Designing a nanobody against fission yeast protein C17G9.12c

The target is C17G9.12c, a CTO1 family protein from Schizosaccharomyces pombe. The site considered here is formed mostly by helices, with several adjoining loops, and it mixes aromatic, aliphatic and charged side chains.

Target sequence: MLYIVDFDETITTYDTIHLLAEAVNKPEEWSVISDKYWQEYLAWREALPHSTTLTSYLPLLGGSRYLEEASIKRIEKSQYFSGLSEGALDNIVQLITLRAGFVEFINALVPDLRVSKTIFHVLSVNWSARVIEQTLLHHTDLTADLLCVHANDFDFDTSTNTTNGRILARNASSLLMNSTDKVREFRRIVQTDAVSSPLNVVYIGDSPTDFGCLQISPISILMRSNQKYYDILSRFEDVQLVDISEFPVQKAVPGKKIIYTCSDWCAIQKAFLA

Starting nanobody sequence: EVQLVESGGGLVQPGGSLRLSCAASGFTVSSNYMHWVRQAPGKGLEWIGRIYTSGSTSYNPSLKSLVTISRDNSKNTLYLQMNSLRAEDTATYYCARSQWYRTGSDYWGQGTTVTVSS

Modelled complex:
């Protein structure tokens, strides 16, 4: 099994990006950046046409790239994330809690990960691959050689051993900002993995940034972090939502993508590792 | 499950005041950036303001003198105080949780309607 998994609210209980901004502790400076982003986001959201299919919805989500890029440029220009130590980033790890059953699930995978029977990737729009890696290494039996994180990361000034205010792609061809970027990197992971042909690919995510990968993955799981995201998918004429307890479905409805749903990692473990 | 439920709307006379409430469940209000947004009949969305995790606030400059955003962390509830109300303040008022850098992931309540009329 090739696992490709979102981080925020899929592995974690809550979104963690805001913790990065809070670690800088300059709320007035952050308000200038975030107010501008929110104003642009509201204008973009108001202009979105109605969609009845996931296929038609995904290009609309991809249309957000310009406002996501503009926000990253404002962050870098302001130097907001300059001067963070590794210790400051590692302190954020202590604030992160994991979704029920994840630690048990991943620790059950470790023997198969060591012999390459299973492969585990994280694919995230988060800004700190370091925080993702340290969270997983701290809470699980994973070692660095068994984990690959595809995300953004803070660049470091080696002379000061602190962040220099830049946000760069890590293990990705360019910055990961939206659903279209995740699909691009999902395809690269699948194409470069030497075992992709004999293994089933599973994508696990919780939100609209995952919807592109949920559409194209052979096995797709929605982690039910928010009823709104479930409701969005349930209205699409080309989507069939199925509880993970019914995996594998024997008879799919023609023209519909099966997306399995669950509320925790215990349900995934029961379906795949039982 | 995440829910946002606005209340406190209704009919108010011009020059009056009103306090709207937004009860949150399934997440912690003080751990998220929270917003008030309104939509007048036949018009687009208008951002009112935001409260940060720190408790600091930011407002639409055109509304800044008329509104105050606050929260009660013990009740997991967001508030919008509106003063000196005018007919043009007639709208549906929404609270929203923004999701930064996860486009399409914002969450909104169903709204509460405020009518300013004599």
């Amino acid at each position: 099994m090739l696992y490709i998994v979102d981080f925020d609210e899929t592995i974690t209980t809550y979104d963690t990006i805001h913790l990065l901004a809070e670690a800088v502790n300059k709320p007035e400076e952050w308000s200038v950046i975030s107010d501008k982003y929110w104003q642009e986001y509201l204008a973009w959201r108001e202009a979105l046409p109605h969609s009845t299919t996931l296929t038609s919805y995904l290009p609309l989500l991809g249309g957000s790239r310009y406002l996501e890029e503009a926000s990253i440029k404002r962050i870098e220009k302001s130097q907001y994330f300059s001067g963070l130590s590794e210790g400051a980033l590692d302190n954020i790890v202590q604030l992160i809690t994991l979704r029920a059953g994840f630690v048990e699930f991943i620790n059950a995978l470790v023997p198969d990960l060591r012999v390459s029977k299973t492969i585990f990737h994280v694919l995230s729009v988060n800004w700190s691959a370091r925080v993702i890696e340290q969270t997983l290494l701290h809470h699980t039996d994973l070692t660095a050689d068994l984990l690959c994180v595809h995300a953004n990361d803070f660049d470091f000034d080696t002379s000061t051993n602190t962040t220099n205010g830049r946000i760069l792609a890590r293990n990705a061809s360019s910055l990961l900002m939206n659903s279209t970027d995740k699909v691009r990197e999902f395809r690269r992971i699948v194409q470069t993995d030497a075992v992709s042909s004999p293994l089933n690919v599973v994508y696990i995510g919780d939100s609209p940034t995952d919807f592109g990968c949920l559409q194209i993955s052979p096995i797709s799981i929605l982690m039910r972090s928010n009823q709104k995201y479930y409701d969005i998918l349930s209205r699409f004429e080309d989507v069939q939502l199925v509880d993970i307890s019914e995996f594998p479905v024997q008879k799919a409805v023609p023209g519909k993508k099966i997306i399995y749903t669950c509320s925790d990692w215990c349900a995934i473990q029961k379906a795949f590792l039982a | 499950e995440v829910q946002l439920v606005e209340s406190g709307g209704g009919l108010v006379q011009p020059g009056g005041s009103l306090r709207l409430s937004c009860a949150a469940s399934g997440f912690t209000v003080s751990s998220n950036y929270m917003h008030w947004v309104r939509q007048a009949p036949g018009k687009g969305l208008e951002w009112i303001g935001r409260i940060y995790t720190s408790g600091s606030t930011s407002y639409n400059p055109s509304l800044k003198s008329l509104v105050t955003i606050s929260r009660d962390n013990s009740k997991n509830t967001l508030y919008l105080q509106m003063n000196s109300l005018r007919a043009e303040d007639t709208a549906t008022y929404y609270c929203a949780r923004s999701q930064w850098y996860r486009t399409g992931s914002d969450y909104w309540g169903q709204g509460t309607t405020v009518t300013v009329s004599s």

Every structure described here, and every gain, loss or lack of change, is a computational estimate rather than a measurement. Residues are numbered sequentially along each chain, without an antibody numbering scheme. Each step mutates the parent sequence, meaning the best design so far. The first parent is the starting nanobody, which has no reliably predicted position on the target.

Step 1. What happens with His35→Ser in CDR1 and Ser105→Lys in CDR3, the nanobody's first and third binding loops? Neither original residue has dependable contacts to judge from.

Result: The calculation rates the mutant as poorly as its parent. A smaller side chain in one loop and a positive charge in the other still give no credible binding arrangement, so neither mutation is kept.

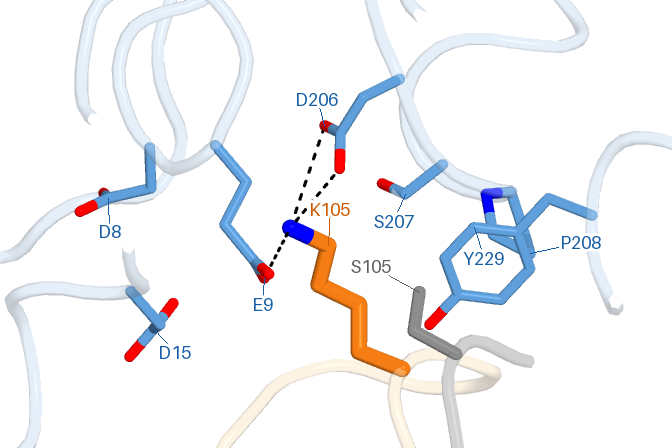
Ser105→Lys is shown with the old side chain in gray, the new one in orange and target residues, including Asp8, Glu9, Asp15 and Asp206, in blue. Here and below, any dashes link polar atoms that lie close in one sampled model; only those that persist from model to model count as bonds in the text.

Step 2. What does Ser31→Gln do? It lengthens a small polar CDR1 side chain that has no established partner on the target.

Result: No improvement is expected. The nanobody's placement remains uncertain, leaving no contacts to interpret, and the parent sequence stands.

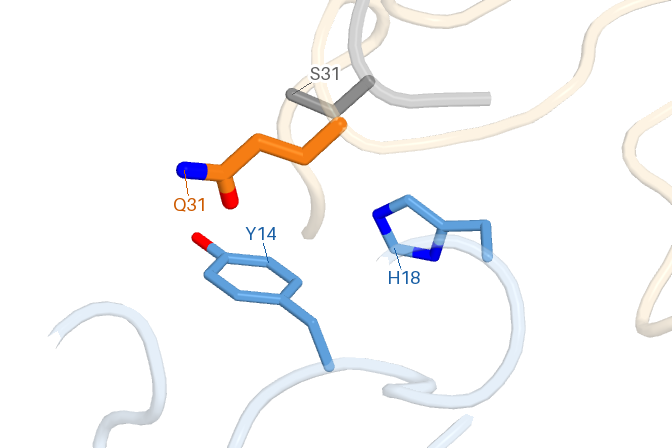
Ser31→Gln is shown with target Tyr14 and His18.

Step 3. How does His35→Ser fare when paired with Ser98→His in CDR3? Again, no contacts can be assigned to the old residues.

Result: The pair is predicted to stabilize the complex, and both mutations enter the parent sequence. The nanobody now adopts a defined position, with its Ser35 against target Trp38 and its His98 against target Tyr37, Trp38 and Tyr41. Serine may make room for the bulky tryptophan while histidine offers a ring to the aromatic patch, but this step cannot separate their contributions.

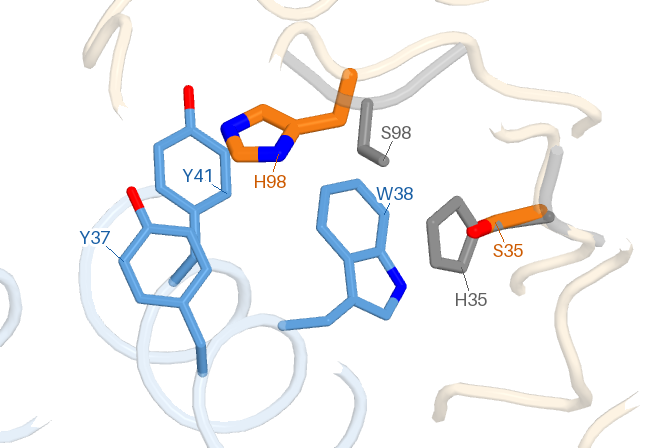
Ser98→His and His35→Ser are shown with target Tyr37, Trp38 and Tyr41.

Step 4. What follows from His98→Ser and Tyr101→Lys in CDR3? Binder His98 rests on the aromatic patch just described. Binder Tyr101 contacts target Tyr37, Glu68, Ser71, Ile72, Ile75 and Trp127, with a hydrogen bond to Ser71.

Result: This design is expected to be a stronger binder and becomes the parent. Ser98 still touches target Trp38, and Lys101 lies against target Ile17 and Trp127. Binder Asp106 also reaches Trp38, while the nanobody's first two residues lose contact with target Gln227 and Asn226. CDR3 may be settling differently, though neither mutation can be credited alone. The modelled complex evidently does not require histidine at position 98.

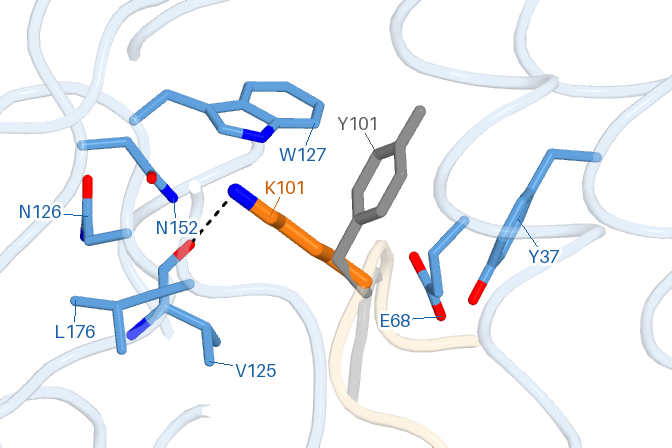
Tyr101→Lys is shown with target residues including Tyr37, Glu68, Val125 and Trp127.

Step 5. What is the effect of Gly26→Ala in CDR1, where the glycine makes no lasting contact with the target?

Result: The predicted effect is about neutral, and glycine stays. Alanine makes no lasting contact either, which probably explains the outcome. Some contacts shift elsewhere: binder Trp100, for example, gains a hydrogen bond to target Ser34 and loses touch with target Ile17.

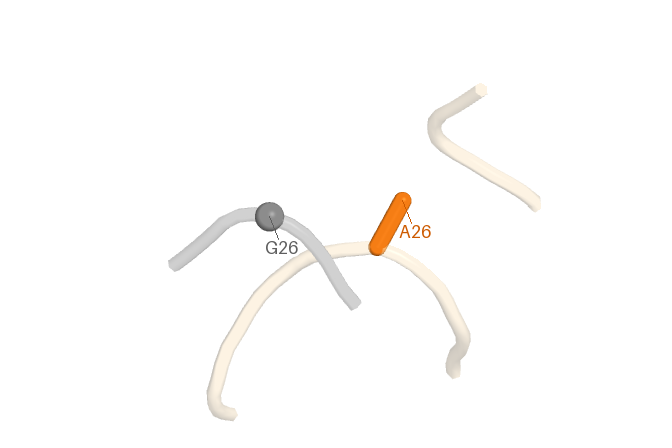
Gly26→Ala is shown with no target residue near enough to draw.

Step 6. What about Lys101→Met on its own? The binder's lysine currently lies against target Ile17 and Trp127.

Result: The mutation is strongly favored by the calculation and is carried forward. Met101 touches target Trp127 and Glu68. Both side chains are long and flexible, but methionine is uncharged, so a likely explanation is that it avoids the cost of drawing a positive charge out of water and into partly hydrophobic surroundings.

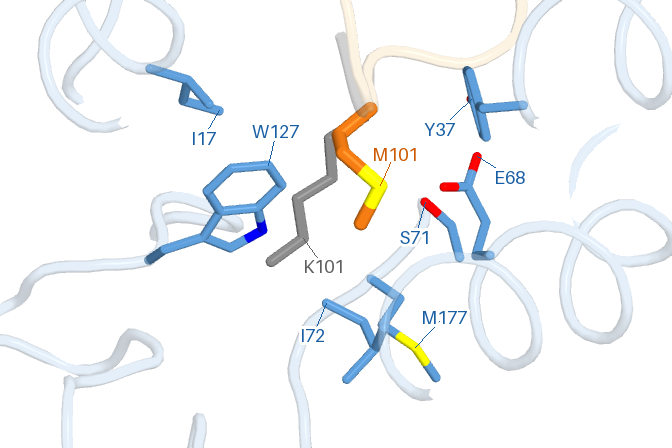
Lys101→Met is shown with target residues including Ile17, Glu68 and Trp127.

Step 7. How does CDR3 respond to Gln99→Pro with Met101→Tyr? Binder Gln99 only grazes target Asp15, while Met101 sits against target Glu68 and Trp127.

Result: Predicted stability is essentially unchanged, so the parent is retained. Pro99 meets target Trp38 and Tyr41, and Tyr101 touches target Ile17 and Val125 while hydrogen bonding to Asp15. However, binder Arg102 loses its salt bridges to target Asp15 and Asp206. The gains and losses plausibly cancel.

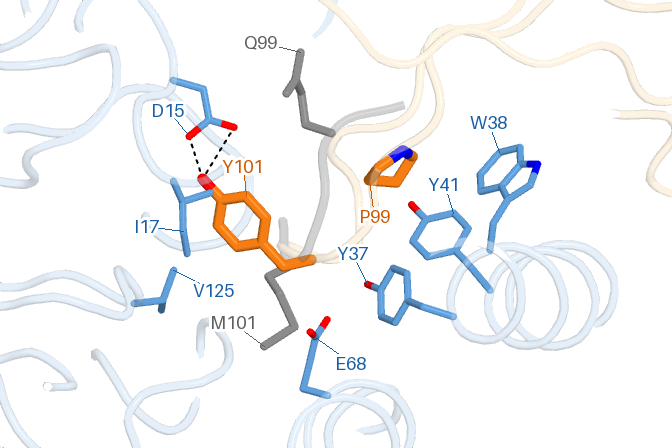
Met101→Tyr and Gln99→Pro are shown with target residues including Asp15, Ile17, Trp38 and Tyr41.

Step 8. What if Met101→Tyr comes with Arg97→Ala and Gln99→Arg, also in CDR3? Binder Arg97 lightly brushes target Asn226 and Tyr229, and Gln99 and Met101 have the same contacts as before.

Result: The combination is predicted to destabilize the complex greatly and is discarded. Ala97 has no persistent partner, Arg99 forms a salt bridge with target Glu9, and Tyr101 rests on target Ile17 and Trp127. These contacts do not explain so large a loss. Arg97 might support the shape of CDR3 from its base, but its role is not isolated here.

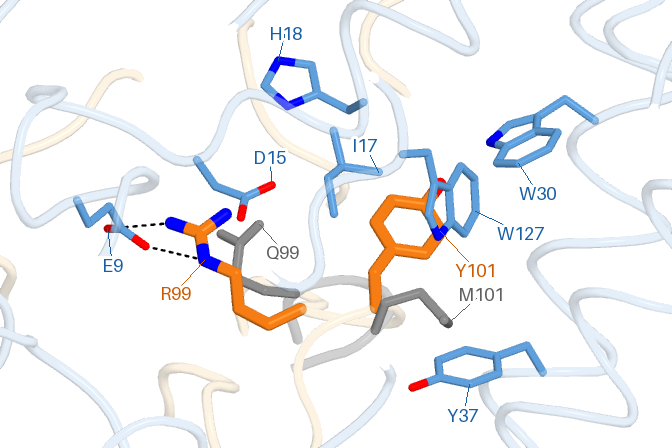
Met101→Tyr and Gln99→Arg are shown with target residues including Glu9, Asp15, Ile17 and Trp127.

Step 9. What comes of Asn32→His in CDR1 together with Gln99→His and Met101→Tyr? Binder Asn32 has no regular target contact, Gln99 skims target Asp15, and Met101 touches target Glu68 and Trp127.

Result: This variant is expected to be a much weaker binder and is set aside. It can no longer be placed reliably on the target. Three new rings may disturb the loops, although there are no trustworthy contacts to show which mutation is responsible.

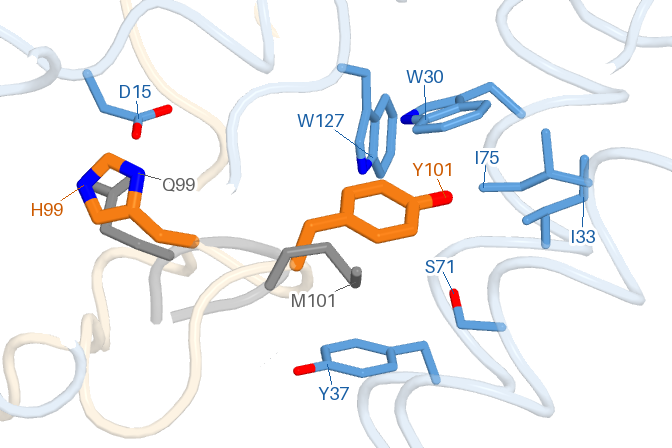
Met101→Tyr and Gln99→His are shown with target residues including Asp15, Trp30, Tyr37 and Trp127.

Step 10. What does Met101→His do alone? It replaces the flexible side chain next to target Glu68 and Trp127 with a compact polar ring.

Result: The mutation is expected to help, and it joins the parent sequence. His101 fits against target Tyr37, Glu68, Ser71 and Trp127 and hydrogen bonds to Glu68 and Ser71. Further hydrogen bonds link binder Arg102 to the backbone of target Asp8, and the backbone of binder Gly104 to target Lys228. Histidine probably suits this mixed pocket because it can pack against the aromatic residues while satisfying the polar ones.

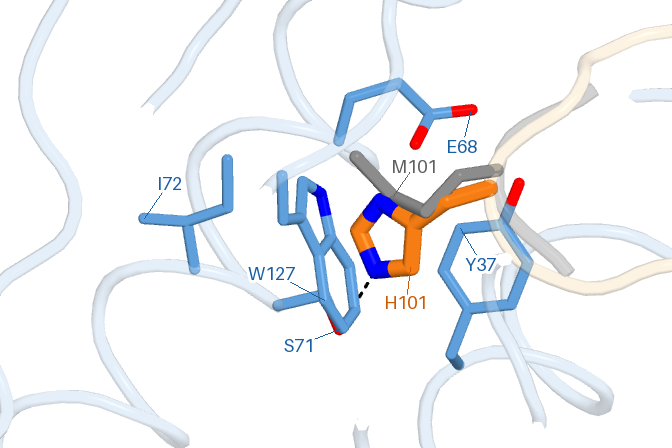
Met101→His is shown with target Tyr37, Glu68, Ser71, Ile72 and Trp127.

Step 11. How do His101→Tyr and Thr103→Tyr affect the design? Binder His101 makes the bonds just described. Nearby in CDR3, Thr103 touches target Trp44 and Ser64 and hydrogen bonds to Ser64 and Glu68.

Result: The pair is heavily disfavored by the calculation and is not kept. No dependable binding arrangement remains. Two large rings may not fit where smaller side chains shared target Glu68, though the loss cannot be assigned to either one.

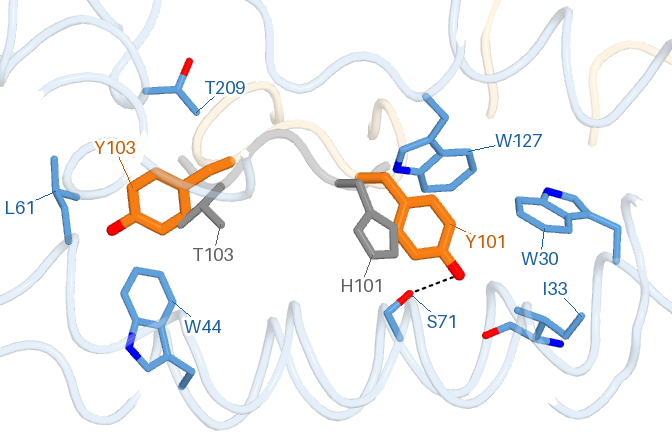
His101→Tyr and Thr103→Tyr are shown with target residues including Trp44, Leu61, Ser71 and Trp127.

Step 12. What happens with Trp100→Val and Arg102→Phe in CDR3? Binder Trp100 contacts target Trp30, Ile33, Ser34, Tyr37 and Trp127. Binder Arg102 forms salt bridges with target Glu9, Asp15 and Asp206, plus hydrogen bonds to Ser207 and the Asp8 backbone.

Result: The calculation finds little difference, and the parent stays. Val100 lies against target Trp38 and Tyr41, while Phe102 reaches target Ile17, Glu68, Val125, Met177 and Thr209. Binder Gln99 gains a hydrogen bond to target His18, but two framework contacts with target Leu42 disappear. New, largely hydrophobic packing may compensate for the lost charge pairs.

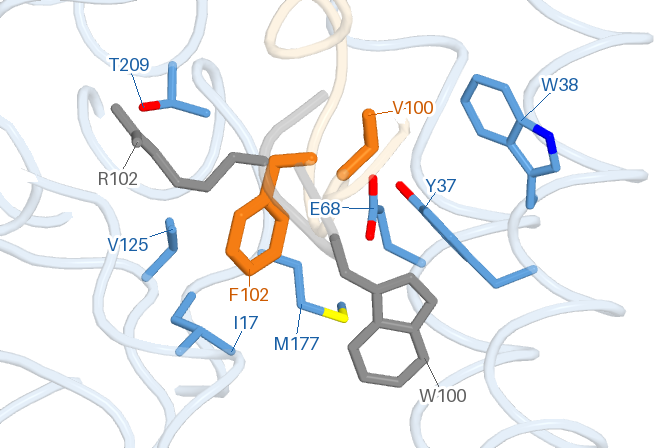
Arg102→Phe and Trp100→Val are shown with target residues including Ile17, Trp38, Val125 and Met177.

Step 13. Where do Gln99→Met and His101→Tyr lead? Binder Gln99 makes only glancing contact with target Glu9 and Asp15, and His101 bonds to target Glu68 and Ser71.

Result: Together they are expected to hurt, so both are dropped. Met99 touches target Asp15, and Tyr101 contacts target Ile17, Ile72, Val125 and Trp127. The missing histidine hydrogen bonds are a plausible cause, though placing nonpolar methionine beside an aspartate may also contribute.

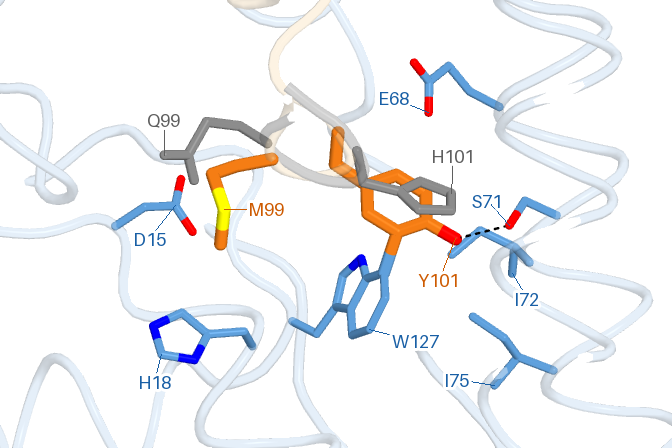
His101→Tyr and Gln99→Met are shown with target residues including Asp15, Glu68, Ser71 and Trp127.

Step 14. What if His101→Tyr is paired with Ser56→Arg in CDR2? Binder Ser56 scarcely reaches target Pro27, while His101 occupies its pocket by target Glu68 and Ser71.

Result: These mutations are predicted to destabilize the complex and are not adopted. Arg56 gains a salt bridge to target Glu28 and a hydrogen bond to target Ser31. Tyr101 bonds to target Asp15 instead of Glu68 and Ser71, and binder Ser35 loses its hydrogen bond to target Trp38. The new interactions apparently fail to repay those lost.

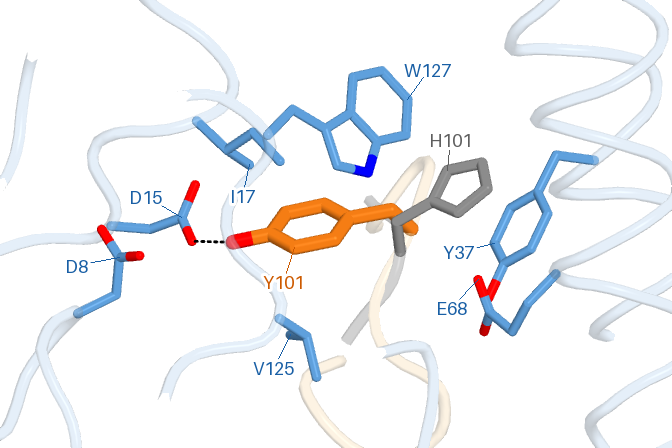
His101→Tyr is shown with target residues including Asp15, Ile17, Val125 and Trp127.

The best design overall is the one from step 10, which differs from the start only by His35→Ser and Tyr101→His. It is expected to be a far stronger binder than the starting nanobody, and its interface is predicted with confidence.

Final nanobody sequence: EVQLVESGGGLVQPGGSLRLSCAASGFTVSSNYMSWVRQAPGKGLEWIGRIYTSGSTSYNPSLKSLVTISRDNSKNTLYLQMNSLRAEDTATYYCARSQWHRTGSDYWGQGTTVTVSS

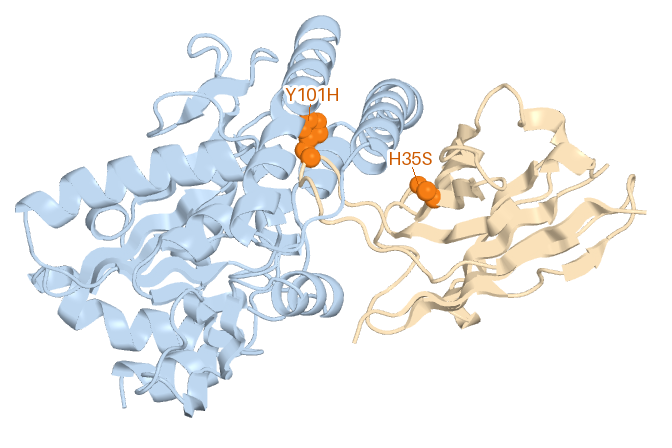
The whole final complex is shown with the target in pale blue, the nanobody in pale orange and the side chains from His35→Ser and Tyr101→His as orange spheres.

Against this target, the predictions favor a binder that surrounds target Trp38. In the best design, small serines at binder positions 35 and 98 share that task with Trp47, Arg50, Asp106 and Trp108. Binder Asp106 also pairs with target Arg45 and Lys228, and hydrophobic framework residues cover target Leu42, although these interactions are not tested by direct mutation.

The clearest preference is at binder position 101, where single mutations place methionine well above lysine, and histidine above methionine. This suggests a compact ring that can rest on target Trp127 while bonding to target Glu68 and Ser71. Beside it, binder Trp100 covers a largely aromatic surface, Arg102 engages an acidic cluster, and the small polar Thr103 bonds to target Ser64 and Glu68. Valine and phenylalanine together at positions 100 and 102 are a comparable alternative in the calculation.

The predictions argue against lysine at binder position 101, against tyrosines at both 101 and 103, and against the combinations that alter Arg97 or Asn32 along with positions 99 and 101. Returning tyrosine to position 101 never improves on the parent, though it always comes with other mutations. Finally, an added salt bridge is not enough for a predicted gain, so weigh each new contact against what the design gives up.